Side-chain edits in a nanobody designed against U-box domain-containing protein 3

The starting design was a 125-residue nanobody modelled against a largely helical surface of U-box domain-containing protein 3, from flowering plants (Mesangiospermae). All structures and binding outcomes described here were computed, and none was measured experimentally.

Target sequence, possibly a single domain of the protein: MVDKAVALLANLSTIAEGRLAIAREGGIPLLVEIVESGSRRGKENAASILLQLCLHNSKYCTLVLQEGAVPPLVALSQSGTPRAKEKV

Starting nanobody: EVQLLESGGGLVQPGGSLRLSCAASGRTISDYNMGWFRQAPGKGREFVATISWDDGPPYYGDSVKGRFTISRDNSKNTAYLQMNSLRAEDTAVYYCAAFDLVRLLRSLSGDYLYWGQGTQVTVSS

This is the structural model for those sequences.
């Protein structure tokens, strides 16, 4: 199930070895796919995990870009739905 | 905060080439990822290319891979899109974008995407 996979990845993202494992074991393409085609909560949760990767190592930001995260992130940021925009 | 101005568009024949420029002001682009998008009449905005702030390997949309090259020159505060082997389906308004990936991921908001006003590219014989 997507929710259990995301929860595992979220836990791994809190430690350096876990972030490395995510990057090495195909976690970044999976997270990008979830940002593109997941449920509302799934997209937000996947983006949060990608954020944790980027905050801890700029090389992971580069990998996130290389996996094609920009198109789905731009689409999500421009959707105009409550889940895709800042609440206010 | 950062203002972007695209230039270099125009009319070109199929198979031709154009180089688009995206001049930034207000802030240096050295800390921004830069990208190009395009919008053909009656269609949604299509991703073209992005290049990271640190000049890492660029990423291209499938429809332009192998024909287009994104680059940046931080000393000129400018990003570029070299477009080769142009086809009629490349006809669109091309938009430059600047963004900080961390802020975009944190907010999921267009407030951290900065856009130019666009430059028209028309590929026609």
């Amino acid at each position: 199930m997507v929710d259990k996979a995301v929860a595992l990845l979220a836990n791994l993202s809190t430690i350096a070895e876990g972030r490395l494992a995510i990057a090495r074991e195909g976690g970044i393409p999976l997270l990008v796919e979830i940002v593109e085609s997941g449920s509302r909560r799934g997209k937000e949760n996947a983006a949060s995990i990608l954020l944790q990767l980027c905050l801890h190592n700029s090389k992971y930001c580069t990998l996130v870009l290389q996996e094609g995260a920009v198109p789905p992130l731009v689409a999500l940021s421009q959707s105009g739905t409550p889940r895709a925009k800042e609440k206010v | 905060e950062v203002q972007l101005l695209e230039s270099g568009g125009g009319l070109v024949q199929p198979g031709g080439s154009l180089r688009l420029s995206c001049a930034a002001s207000g802030r240096t682009i050295s800390d921004y990822n830069m990208g190009w998008f395009r919008q053909a009449p009656g269609k949604g905005r299509e991703f073209v290319a992005t290049i990271s702030w640190d000049d890492g390997p660029p990423y291209y949309g499938d429809s332009v891979k192998g024909r287009f090259t994104i680059s940046r020159d931080n000393s000129k505060n400018t990003a570029y899109l070299q477009m080769n082997s142009l086809r009629a389906e490349d006809t669109a308004v091309y938009y430059c974008a600047a963004f900080d990936l961390v802020r975009l991921l944190r907010s999921l908001s267009g407030d951290y995407l900065y856009w130019g006003q666009g430059t028209q590219v028309t590929v026609s014989s």

Residues are numbered sequentially along each chain, not by an antibody scheme. In the binder's CDR3, Phe99, Leu101, Leu105, Arg106 and Leu108 lay against a mostly nonpolar surface that included target Ala47, Leu51, Leu65, Val70 and Leu73. Binder Leu113 met target Val74, as did framework residues Phe37 and Trp115. Framework Phe47 and CDR2 Thr50 covered target Val70, while CDR2 Pro57 and Tyr59 reached target Gln66. Each variant was made from the best design so far, called the template.

The first variant carried P58A, at a CDR2 proline that had no consistent contact with the target. In the prediction, the edit appeared to compromise binding. Ala58 also lacked a steady contact, but the binder's pose shifted. The proline may have helped indirectly, by restraining the backbone between two contacting residues.

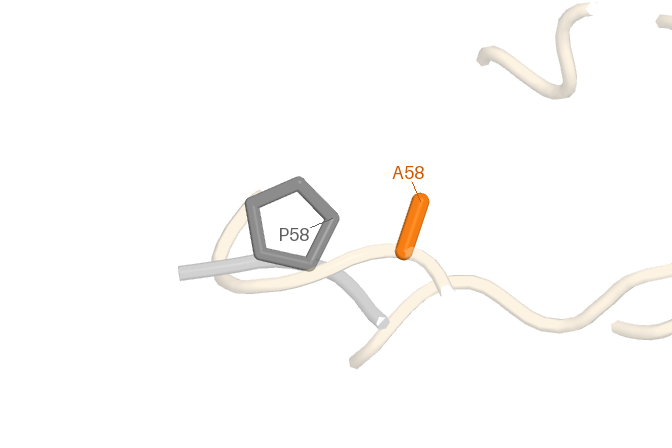
The P58A site, with no target residue near enough to draw; close-ups show old side chains in gray, new ones in orange and target residues in blue. These views use one predicted model apiece and draw its polar contacts as dashes; only those that persist from model to model count as bonds in the text.

T50S and L104V together shortened a threonine that rested on target Val70 and a leucine that grazed target Leu73 and Ser77. Predicted affinity fell sharply. The variant could not be placed confidently on the target. Each edit removed nonpolar surface, a plausible cost on this patch, but their effects could not be separated.

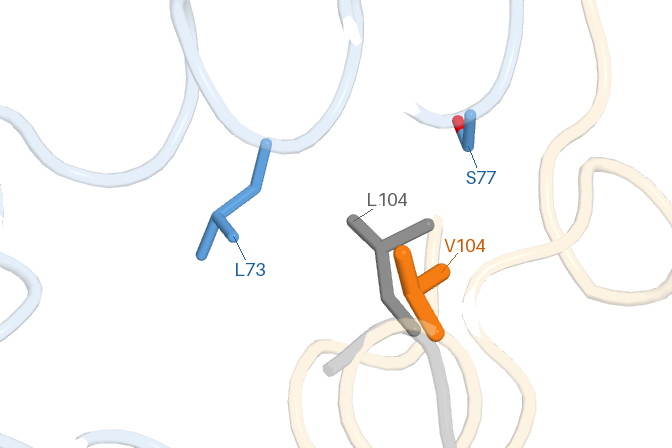
L104V with target Leu73 and Ser77.

L104F changed that leucine alone, putting an aromatic ring at the site of its light contact with target Leu73 and Ser77. Binding was expected to decrease greatly relative to the template. No reliable pose emerged. The position may have had little room for a larger, more rigid side chain.

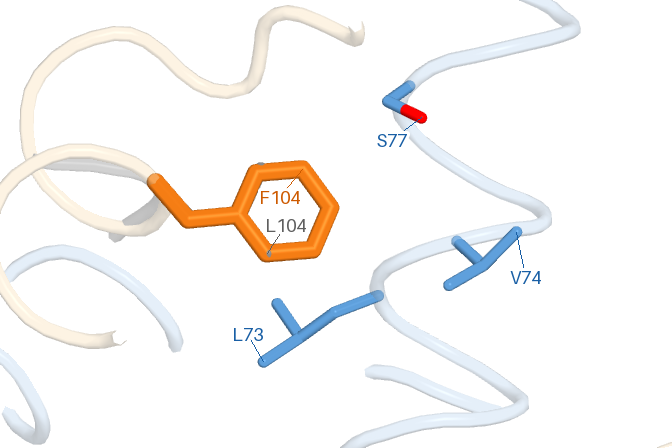
L104F with target Leu73, Val74 and Ser77.

N33E was paired with L108I. Binder Asn33, in CDR1, had only brushed target Leu65, whereas Leu108 had sat against target Glu44, Ala47 and Leu76. The pair made the nanobody a much poorer predicted binder, with no dependable placement. A negative charge beside a leucine could have been responsible, as could isoleucine's branching close to the CDR3 backbone.

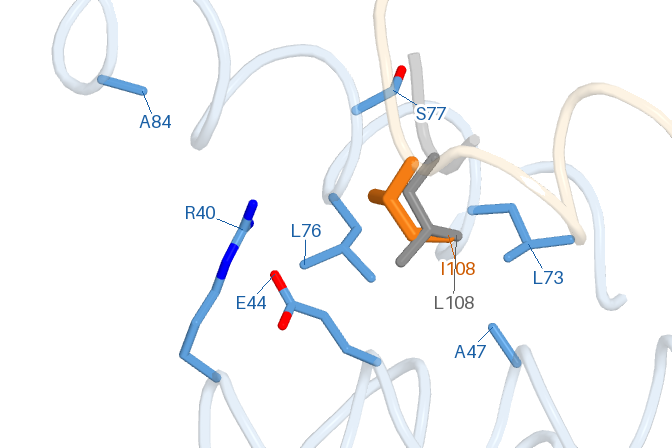
L108I amid target residues including Glu44, Ala47 and Leu76.

L101R and R106F replaced a leucine nestled among target Cys61, Val64 and Leu65 and an arginine lying against target Leu51. As modelled, the edits appeared to compromise binding severely. The pose was too uncertain to assign contacts. Burying a charge at position 101 was a likely penalty, although a contribution from the new phenylalanine could not be excluded.

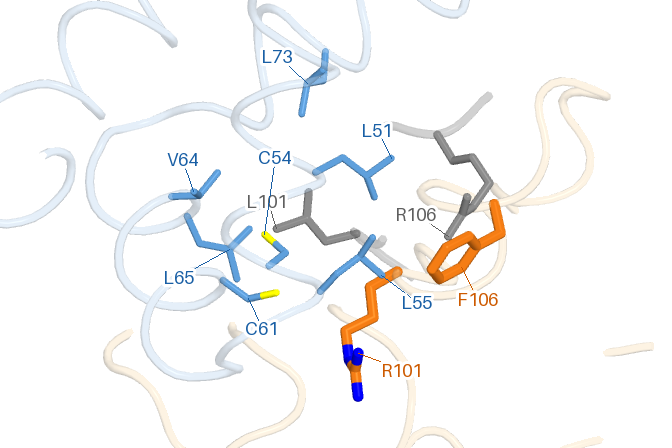
L101R and R106F laid onto the template's pose, with target residues including Leu51, Cys61, Val64 and Leu65.

P57I exchanged the CDR2 proline that contacted target Gln66 for isoleucine. Predicted affinity went down steeply. No convincing complex was obtained. A bulky, branched hydrocarbon may have been a poor neighbour for the polar glutamine, or may have altered the loop's shape.

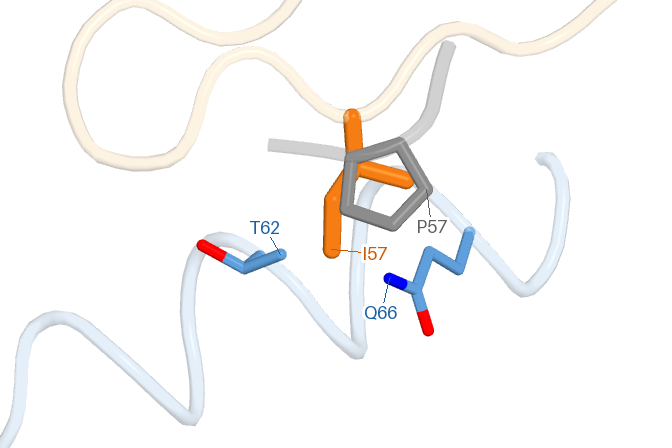
P57I laid onto the template's pose, with target Thr62 and Gln66.

L113G removed the CDR3 side chain that lay on target Val74. Binding was expected to drop far below that of the template. The variant had no well-defined placement. Glycine presumably gave up a hydrophobic contact and also loosened the base of the loop.

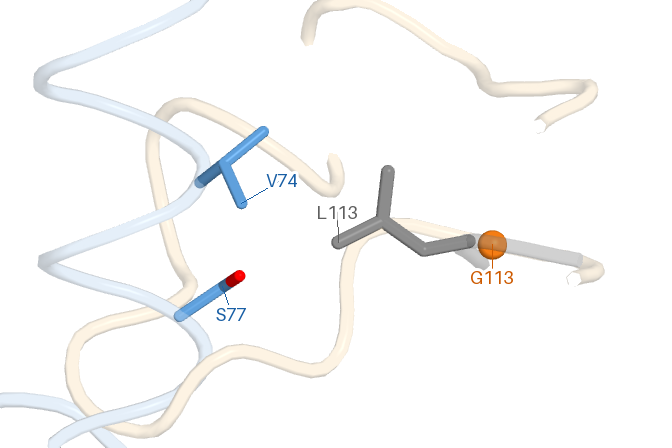
L113G laid onto the template's pose, with target Val74 and Ser77.

Y112S put a small polar residue in place of a CDR3 tyrosine that made no persistent target contact. The edit made the nanobody a better predicted binder, and this variant replaced the starting design as the template. Ser112 had no steady contact either, but packing was gained between binder Asn33 and target Leu65, binder Leu104 and target Leu73, and binder Leu105 and target Cys54. Binder Phe47 lost its contact with target Val70. Removing the ring may have let CDR3 settle more closely on the target.

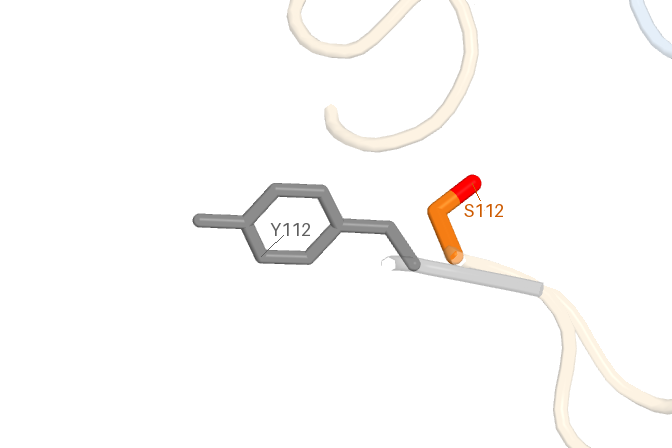
The Y112S site, with no target residue near enough to draw.

Y59K replaced the CDR2 tyrosine that, in this template, lay over target Gly68 and Pro71. In the computation, the edit appeared to weaken binding. Lys59 only skimmed target Leu65, Gln66 and Gly68, and the newly gained packing of binder Asn33 and Leu105 was lost. A flexible, charged chain probably could not cover this shallow surface as the flat ring had.

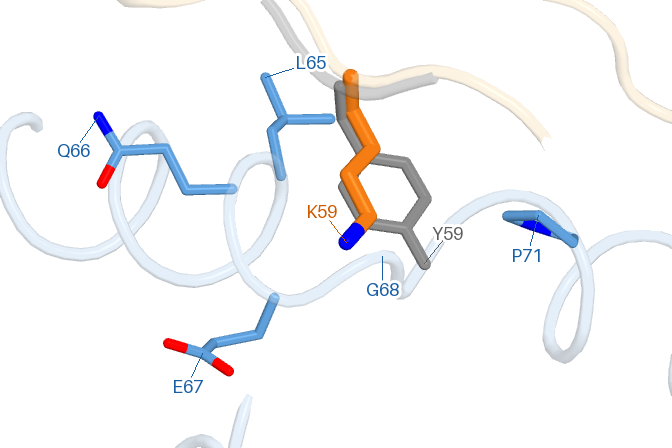
Y59K with target residues including Gln66, Gly68 and Pro71.

W53K and P57S were made together in CDR2, where Trp53 had no regular target contact and Pro57 by then touched target Gln66 only lightly. Predicted affinity went up, and both edits joined Y112S in the template. Ser57 formed a hydrogen bond to target Gln66, while Lys53 found no steady partner. Binder Phe47 and Tyr59 regained contact with target Val70 and Gln66, respectively, although a hydrogen bond from binder Asp54 to target Thr62 disappeared. The serine's bond offered a plausible explanation, but neither edit was tested alone.

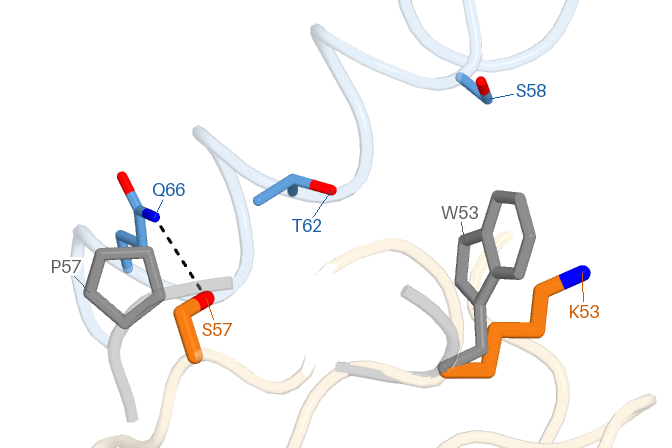
P57S and W53K with target Ser58, Thr62 and Gln66.

S57N and Y59L altered the serine bonded to target Gln66 and the tyrosine resting on target Gln66 and Gly68. Binding was expected to decrease markedly relative to the template. Both new side chains made only glancing contacts, the hydrogen bond was gone, and binder Phe47 and Thr50 no longer packed against target Val70. The disturbance seemed to have spread beyond the edited positions, though each edit's share was unknown.

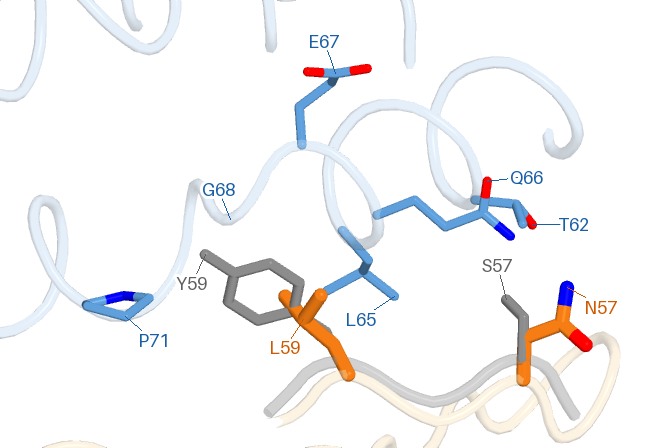
S57N and Y59L with target residues including Leu65, Gln66 and Gly68.

L113R introduced a long, charged side chain where leucine had contacted target Val74. It made the nanobody a far poorer predicted binder than the template. No trustworthy pose was found. Taken with the glycine variant, this suggested that the position needed nonpolar bulk against the valine.

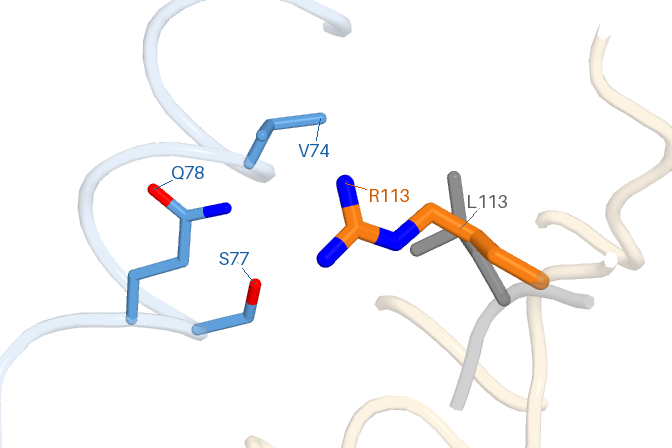
L113R with target Val74, Ser77 and Gln78.

F99Y added a hydroxyl to the CDR3 ring that touched target Leu65 and Val70. The edit appeared to be neutral for predicted binding, and the template was kept. Tyr99 still packed against Val70 but not Leu65, while binder Thr50 switched from Val70 to Leu65. Both target residues thus stayed covered, which may explain the tolerance.

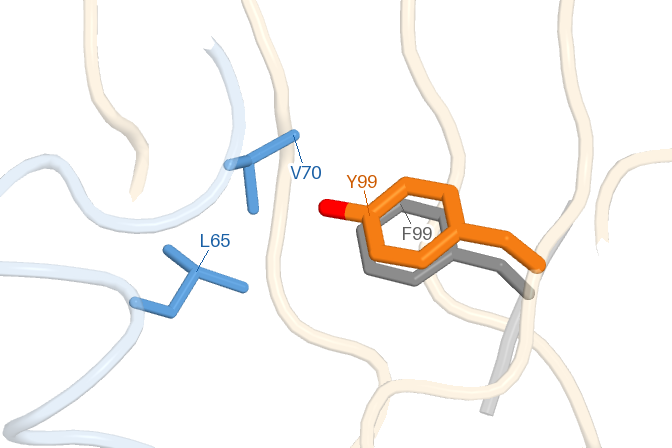
F99Y with target Leu65 and Val70.

G110A added a methyl group to a CDR3 glycine in marginal contact with target Ser77. Predicted affinity rose, and the edit was carried into the template. Ala110 lightly touched target Val74 as well as Ser77, too small a change to explain the gain clearly. Alanine may also have steadied the loop by restricting its backbone.

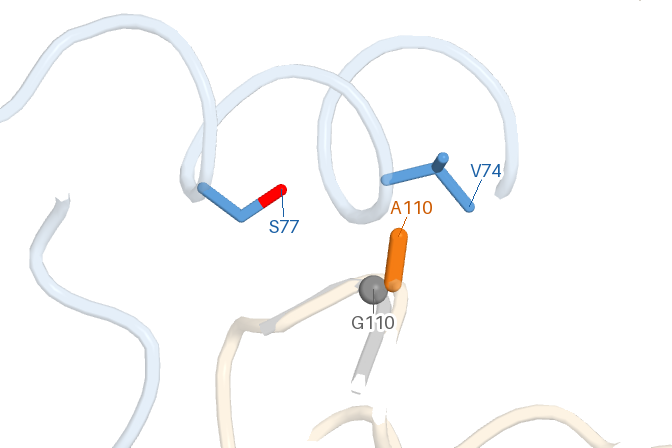
G110A with target Val74 and Ser77.

Y59E was combined with D111W. Binder Tyr59 had covered target Gln66, Gly68 and Pro71, and binder Asp111 had formed a salt bridge with target Lys85. Binding was expected to fall steeply relative to the template. Glu59 retained only the Gln66 contact, and Trp111 made no lasting contact. Loss of the ring's packing, the charge pair or both probably accounted for the decline.

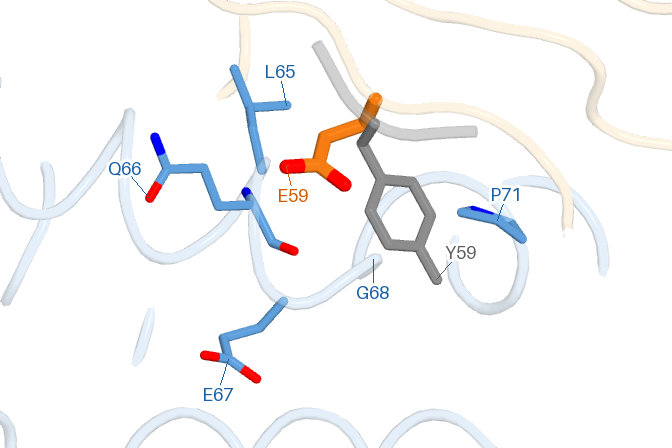
Y59E with target residues including Gln66, Gly68 and Pro71.

P58A was tried again on the current template, in which Pro58 still had no steady target contact. This time it gave a roughly equivalent predicted binder and was not adopted. Ala58 again had no consistent partner. Its contacts did not explain the difference from the earlier attempt, but the intervening edits may have made the pose less dependent on this proline.

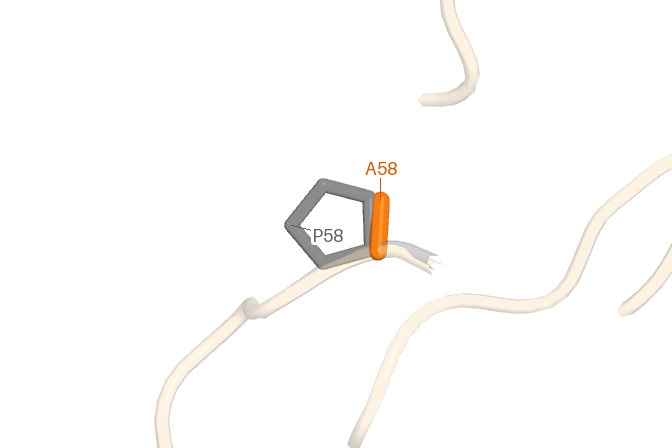
P58A in the later template, with no target residue near enough to draw.

The best design overall carried W53K, P57S, G110A and Y112S. It was predicted to bind far better than the starting design, and its interface was modelled with confidence.

Final nanobody: EVQLLESGGGLVQPGGSLRLSCAASGRTISDYNMGWFRQAPGKGREFVATISKDDGSPYYGDSVKGRFTISRDNSKNTAYLQMNSLRAEDTAVYYCAAFDLVRLLRSLSADSLYWGQGTQVTVSS

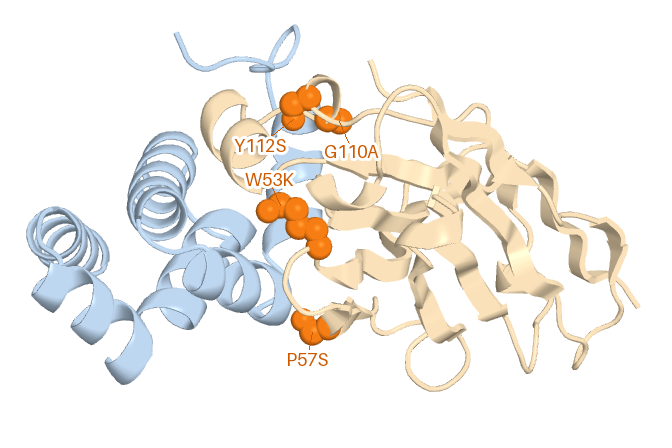
The final complex, with the target in pale blue, the binder in pale orange and side chains that differ from the start as orange spheres.

Overall, the predictions favored a binder that laid nonpolar CDR3 side chains across the target's helices. Binder Leu101, Val102, Leu104, Leu105 and Leu108 covered the surface around target Ala47, Leu51, Cys54, Leu65 and Leu73, while binder Leu113 and Phe37 met target Val74. Either phenylalanine or tyrosine served at binder position 99, against target Val70. In CDR2, the favored arrangement was a tyrosine at 59 over target Gly68 and Pro71, with a small hydrogen-bonding residue at 57 facing target Gln66. An acidic residue at binder position 111 complemented target Lys85, although the evidence at both 57 and 111 rested partly or wholly on paired edits. Alanine at 110 and serine at 112 were favored despite little or no direct contact.

The predictions argued against removing or charging the side chain at binder position 113, replacing the ring at 59, and placing isoleucine at 57 or phenylalanine at 104. Paired edits also cast doubt on a charge at 101, and on even conservative changes at 50, 104 and 108.